Researcher: The target is a NIPSNAP family protein from Micromonosporaceae.

Target sequence: MITCVVHYVIDPAQIEAFERFAREWMRLVAKHGGVHHGYFLPAEGASDRAEALFSFESLAAYERYRTRFGNDPEFVAADQIREDSGCVLRYERTFMRPFLPST

Starting nanobody: QVKLEESGGGLVQAGRSLRLSCAASEHTFINYDTGWFRQAPGKERESVAVIRDFNGRISYADSVKGRFTISRDNAKKTLYLQMNSLKPEDTAVYYCAAKRLSGREWDSWGQGTQVTVSS

Here is the predicted structure of the unmutated complex.
């Protein structure tokens, strides 16, 4: 299993739009075979940093999911929220091996 | 900066097909917009096809829509351009390029590969 960590720099004035984008993106990751672990938004500290974490069984599975972005109208619509609002100023994806607590 | 190397160019008859490849040394296409550009003699360099990294959205120049297909395989660290139904006006040097999303300009370029389409 591999976890994609997305490190966002956001416009704090557009936090509500970022939340709408994030809600749709979480659903779409799940639709396409991923497990989304949530978005983590500013609370204390920097007002413009957010993190999102989601996992696939492998990097190959992640790449197959990526091929669907441009072809699924729901992805296009969700990304339009980001484009229209300008809520994401910068991002970077880092791929990590999960080491999660047992439940 | 990403090191990029194109291959697959050459001389080909009009109506035929050619596939260009662009190799990178690492997982460099993650977090990069990637694309193919071309420059014919005496003309400005033009965008041919681009993949946006964020959403996977692809855009094509109008002159190549329906004939050319861009794709990338991050596991193989390779960007491709499938060129079908080639025309003499497709003759150009083709460049692979990458842009880190914090940058505003395409800042990584291959050396180019010549494509010549004869009638």
């Amino acid at each position: 299993m591999i976890t994609c960590v997305v490190h966002y720099v956001i416009d704090p004035a557009q936090i509500e739009a970022f939340e709408r984008f994030a809600r749709e993106w979480m659903r779409l990751v799940a639709k396409h075979g991923g497990v989304h672990h949530g978005y983590f938004l500013p609370a204390e500290g920097a007002s413009d940093r957010a993190e999102a974490l989601f996992s696939f069984e492998s990097l190959a599975a992640y790449e197959r999911y990526r091929t669907r972005f441009g072809n699924d109208p729901e992805f296009v619509a969700a990304d339009q929220i980001r484009e229209d609002s300008g809520c994401v100023l910068r991002y970077e994806r880092t791929f990590m091996r999960p080491f999660l607590p047992s439940t | 900066q990403v090191k990029l190397e194109e291959s697959g160019g050459g001389l080909v008859q009009a109506g035929r097909s050619l596939r260009l490849s662009c190799a990178a040394s690492e997982h460099t296409f993650i977090n990069y917009d990637t694309g193919w550009f071309r420059q014919a003699p005496g003309k400005e360099r033009e965008s041919v096809a681009v993949i946006r990294d964020f959403n996977g959205r692809i855009s094509y120049a109008d002159s190549v829509k329906g004939r050319f297909t861009i794709s990338r395989d991050n596991a193989k660290k390779t960007l491709y351009l499938q060129m079908n139904s080639l025309k003499p006006e497709d003759t150009a040097v083709y460049y692979c390029a990458a842009k880190r999303l914090s940058g505003r300009e395409w800042d990584s370029w291959g050396q180019g590969t010549q494509v010549t389409v004869s009638s």

Modeller: All structures and effects on binding here are computed estimates, untested by experiment.

Researcher: Numbering sequentially along the nanobody, how does the F54N variant bind compared with the starting design?

Modeller: Far more weakly, by prediction. In CDR2, the binder's F54 nestles against target Y8, F21, D79, R82 and Y91. Asparagine yields no reliable pose, probably because a small polar group cannot fill that partly aromatic pocket. The starting design stays.

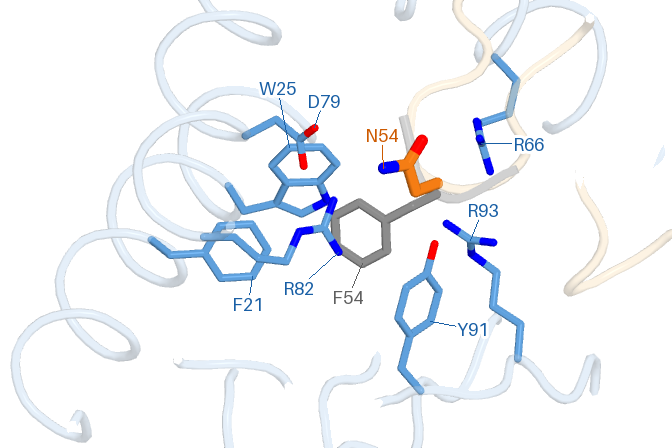
F54N near target F21, R82 and Y91, with the old side chain gray, the new one orange and target residues blue. The close-ups each come from a single predicted structure, whose polar contacts are dashed; only those that persist from model to model count as bonds in the text.

Researcher: Do H27D and G56F together improve or worsen binding?

Modeller: They are predicted to improve it, making this the current lead. Binder position 27 has no lasting contact either way. G56 only grazes the target, whereas F56 rests against target R66, F69 and R93. That packing may explain the gain, though neither substitution is tested alone.

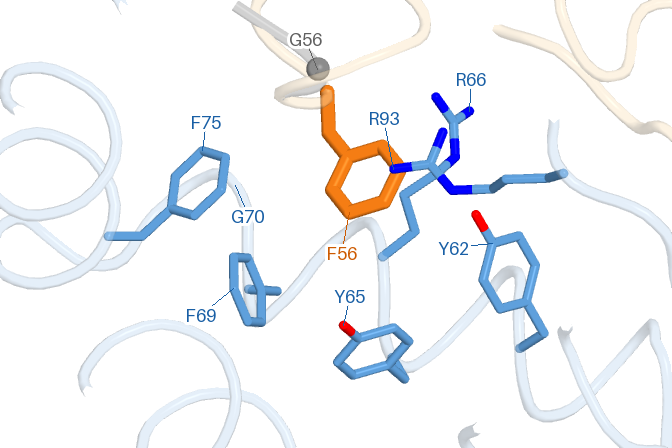
G56F beside target R66, F69 and R93.

Researcher: With L101V, would the complex be more or less stable?

Modeller: About equally stable in the model, so the current lead stands. Either side chain at this CDR3 position leans on target Y91, suggesting that the shorter one suffices.

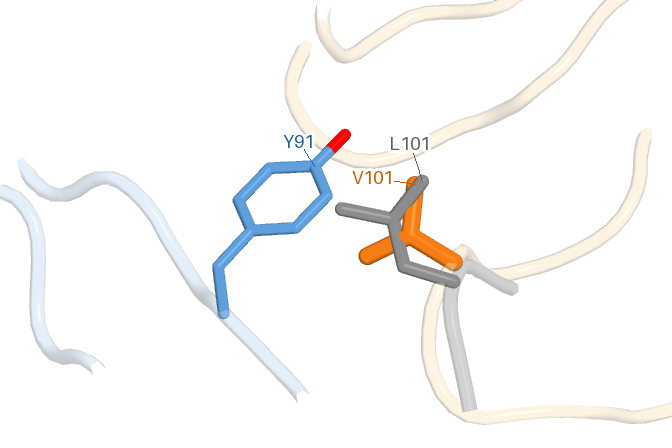
L101V beside target Y91.

Researcher: How does F54W with L101V compare with the current lead?

Modeller: It is expected to bind more tightly, and both substitutions carry forward. W54 keeps the phenylalanine's packing partners, adds target R93 and hydrogen-bonds to target D79. V101 still meets target Y91. Since L101V alone is neutral, the larger ring and its NH donor probably supply the gain.

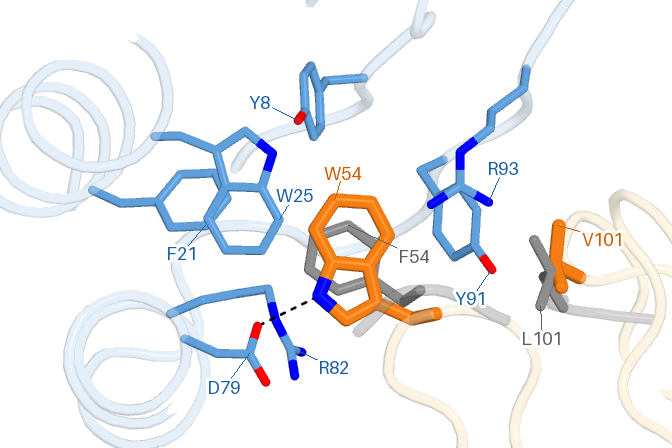
F54W and L101V with target Y8, F21, W25, D79 and Y91.

Researcher: Does N31W help or hurt binding?

Modeller: It hurts predicted binding badly and is dropped. In CDR1, N31 lies against target E92 and R93 and hydrogen-bonds to the R93 backbone. The variant cannot be placed confidently; tryptophan may be too bulky for that close approach to the strand.

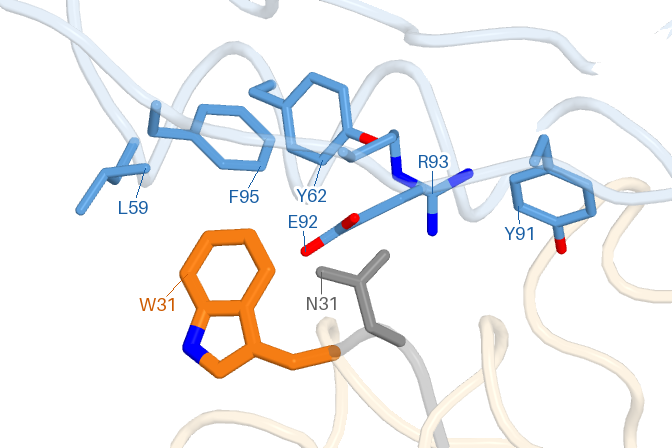
N31W near target E92, R93 and F95.

Researcher: Would F56N make the complex more or less stable?

Modeller: More stable, as modelled, and it becomes the current lead. By now F56 packs only against target R66. Asparagine hydrogen-bonds to both that arginine's backbone and its side chain, while binder D53 and W54 gain backbone hydrogen bonds to target R93. These apparently outweigh the loss of D53's salt bridge to R66.

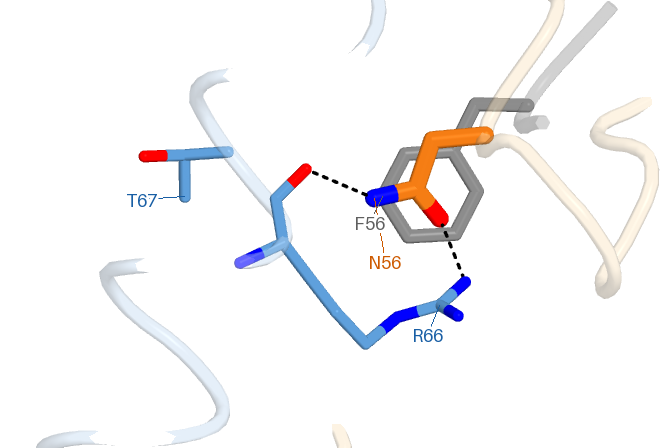
F56N beside target R66 and T67.

Researcher: How does a variant with N56D and R57S bind?

Modeller: Much like the current lead, by prediction, so neither is kept. D56 trades the hydrogen bonds to target R66 for a salt bridge, and S57 gives up the salt bridge to target E83. The effects could both be small, or they could cancel.

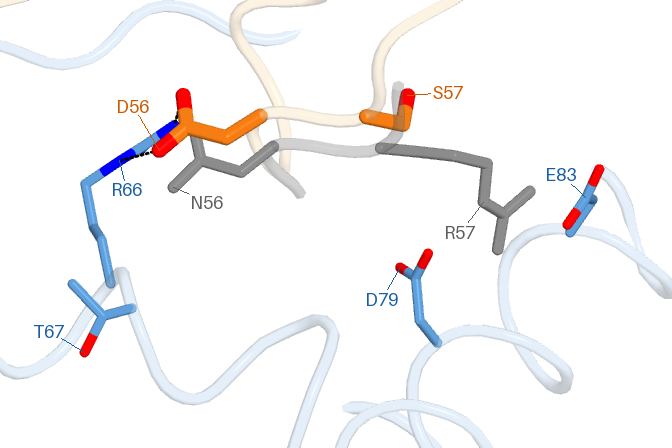
N56D and R57S with target R66 and E83.

Researcher: Do N31L and N55D improve or worsen binding?

Modeller: They greatly worsen computed binding and are discarded. No dependable pose emerges. Leucine's side chain cannot reproduce N31's hydrogen bond to the target backbone, and D55 would put a negative charge beside target D79, N55's hydrogen-bond partner. Either could be responsible.

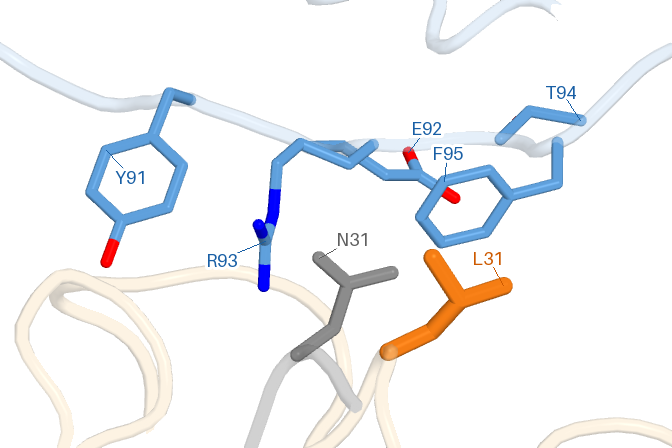
N31L near target E92 and R93.

Researcher: What happens to the stability of the complex with D53G and S102R?

Modeller: It falls sharply in the prediction, so the current lead stays. Glycine preserves D53's backbone hydrogen bonds but loses the salt bridge to target R93 and the hydrogen bond to target Y91. Binder position 102 only brushes the target before and after, so D53G seems the likelier cause, though this round cannot separate them.

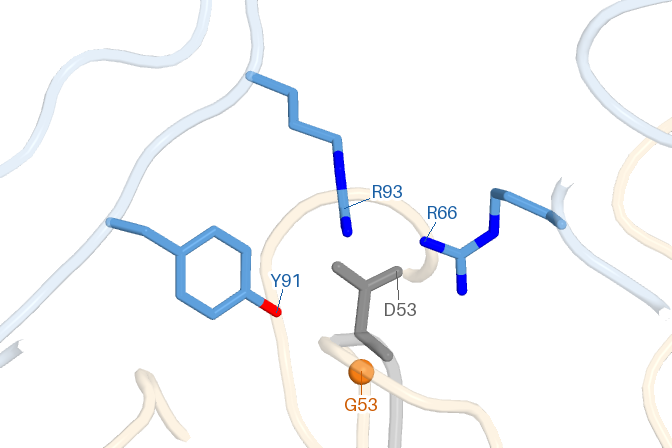
D53G with target R66, Y91 and R93.

Researcher: Describe how D53N with R100Q binds relative to the current lead.

Modeller: More weakly, as computed, and the pair is set aside. N53 hydrogen-bonds to target Y91 and R93 but has no charge for the salt bridge. Q100 loses the salt bridge to target E92, and binder W54 also loses its hold on target R66 and R93. Either missing charge might contribute.

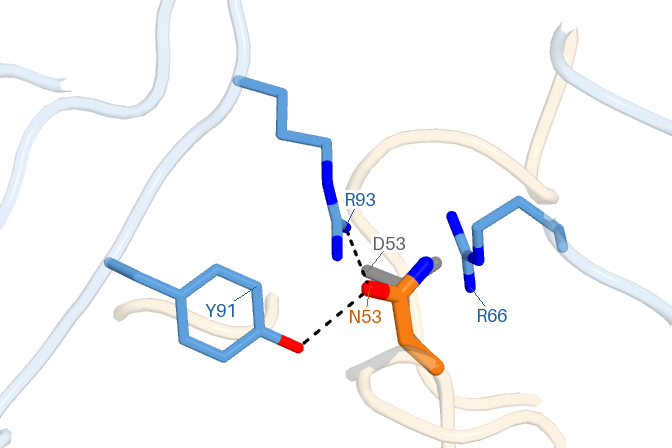
D53N with target R66, Y91 and R93.

Researcher: Does R100N alone improve or worsen binding?

Modeller: Neither; it looks neutral in the model, and R100 stays. The salt bridge to target E92 disappears at no evident cost. That points toward D53N as the source of the previous round's loss.

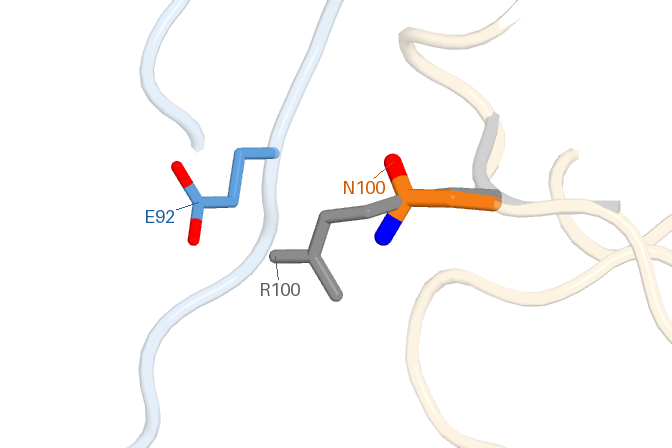
R100N beside target E92.

Researcher: If W54K and N56S went in, would the complex be more or less stable?

Modeller: Far less stable, by prediction, so both are rejected. There is no trustworthy pose to inspect. Lysine would replace the ring lying against target Y8, F21 and W25 with a flexible, charged chain near target R82. Serine might also fall short of N56's bonds to target R66.

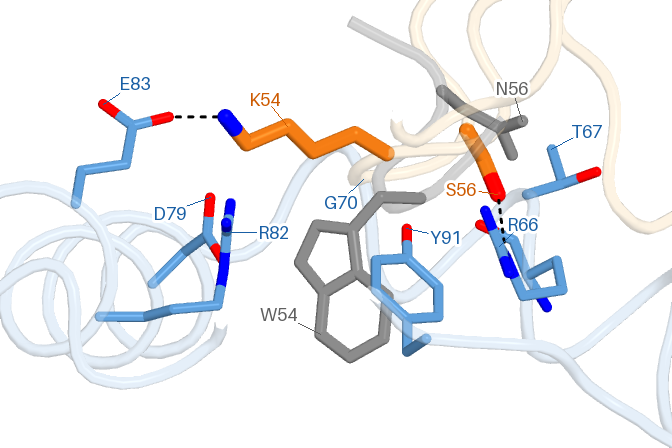
W54K and N56S with target R66, D79, R82 and Y91.

Researcher: How does the N56L and V101M variant compare?

Modeller: It is expected to bind more weakly, leaving the current lead in place. Leucine touches target R66 without asparagine's hydrogen bonds, while methionine keeps the contact with target Y91. Binder D53 regains its salt bridge to R66 but loses its backbone bond to target R93. The lost hydrogen bonds plausibly matter, although V101M may contribute.

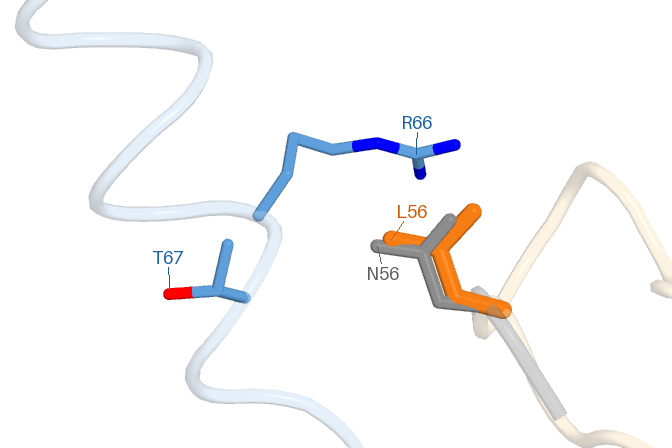
N56L beside target R66 and T67.

Researcher: Is binding better or worse with D53I?

Modeller: Much worse in the model, so D53 stays. Isoleucine retains only the backbone hydrogen bond to target R66, losing the polar links to target Y91 and R93. As a lone substitution, it offers the clearest evidence that aspartate suits this polar, positively charged spot.

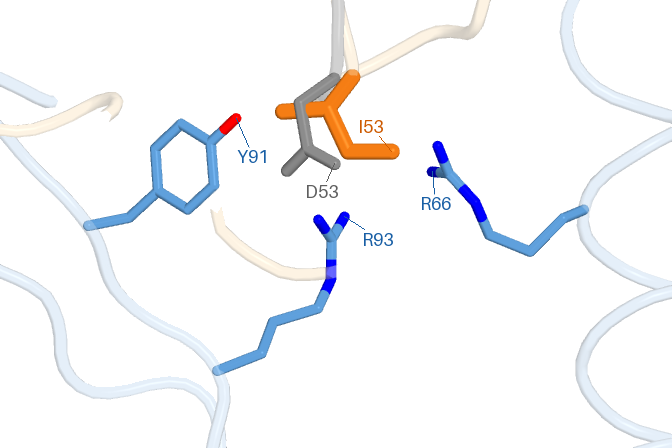
D53I with target R66, Y91 and R93.

Researcher: Would N31S with N55Q stabilize or destabilize the complex?

Modeller: The pair is predicted to destabilize it severely and is not adopted. The variant has no convincing pose. Both side chains remain polar, but serine is shorter and glutamine longer, so the hydrogen bonds to the target's R93 backbone and D79 may depend on reach.

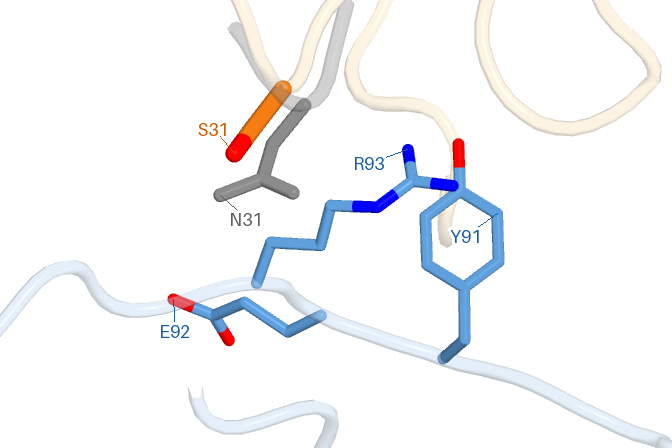
N31S, laid onto the earlier design's pose, near target Y91, E92 and R93.

Researcher: How does the variant with I30V and N31G bind?

Modeller: Far more weakly than the current lead, by prediction, and it is dropped. Its placement is uncertain. Valine would trim the side chain resting on target F95, and glycine would remove the one meeting target E92 and R93. Their shares of the loss are unknown.

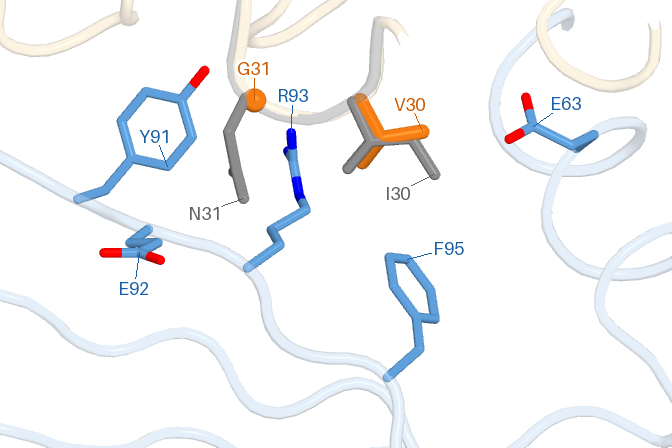
I30V and N31G, laid onto the earlier design's pose, near target E92, R93 and F95.

Researcher: Which design is best overall?

Modeller: The one carrying H27D, F54W, G56N and L101V. It is predicted to bind far better than the start, with moderate confidence in its interface.

Final sequence: QVKLEESGGGLVQAGRSLRLSCAASEDTFINYDTGWFRQAPGKERESVAVIRDWNNRISYADSVKGRFTISRDNAKKTLYLQMNSLKPEDTAVYYCAAKRVSGREWDSWGQGTQVTVSS

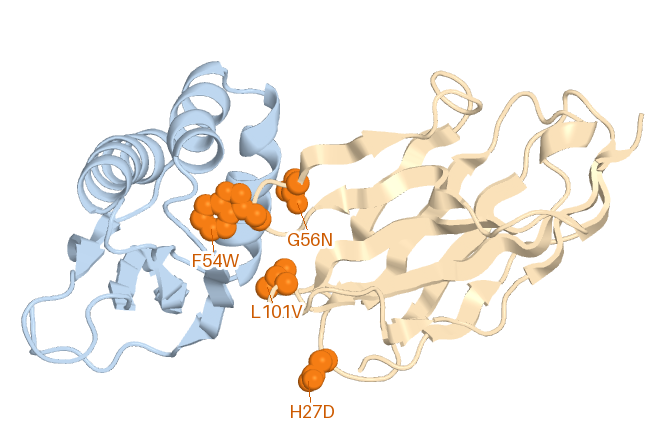
The final complex, with the target pale blue, the binder pale orange and side chains that differ from the start as orange spheres.

Researcher: What does this target want from a binder?

Modeller: The predictions favor an interface centered on CDR2. Binder position 54 wants a large aromatic, preferably tryptophan, against target Y8, F21, W25 and Y91. Position 53 wants aspartate for target Y91 and R93, and position 56 a polar partner for target R66, such as asparagine. They also favor keeping binder N31 against the target strand, since every variant changing it fares far worse. Binder I30 and N55 seem worth keeping, though they change only alongside N31.

Leucine or valine serves at binder position 101, R100's salt bridge looks dispensable, and D27 has no demonstrated role. The predictions argue against small polar or charged residues at 54, removing the acid at 53, and either bulking up or shrinking 31.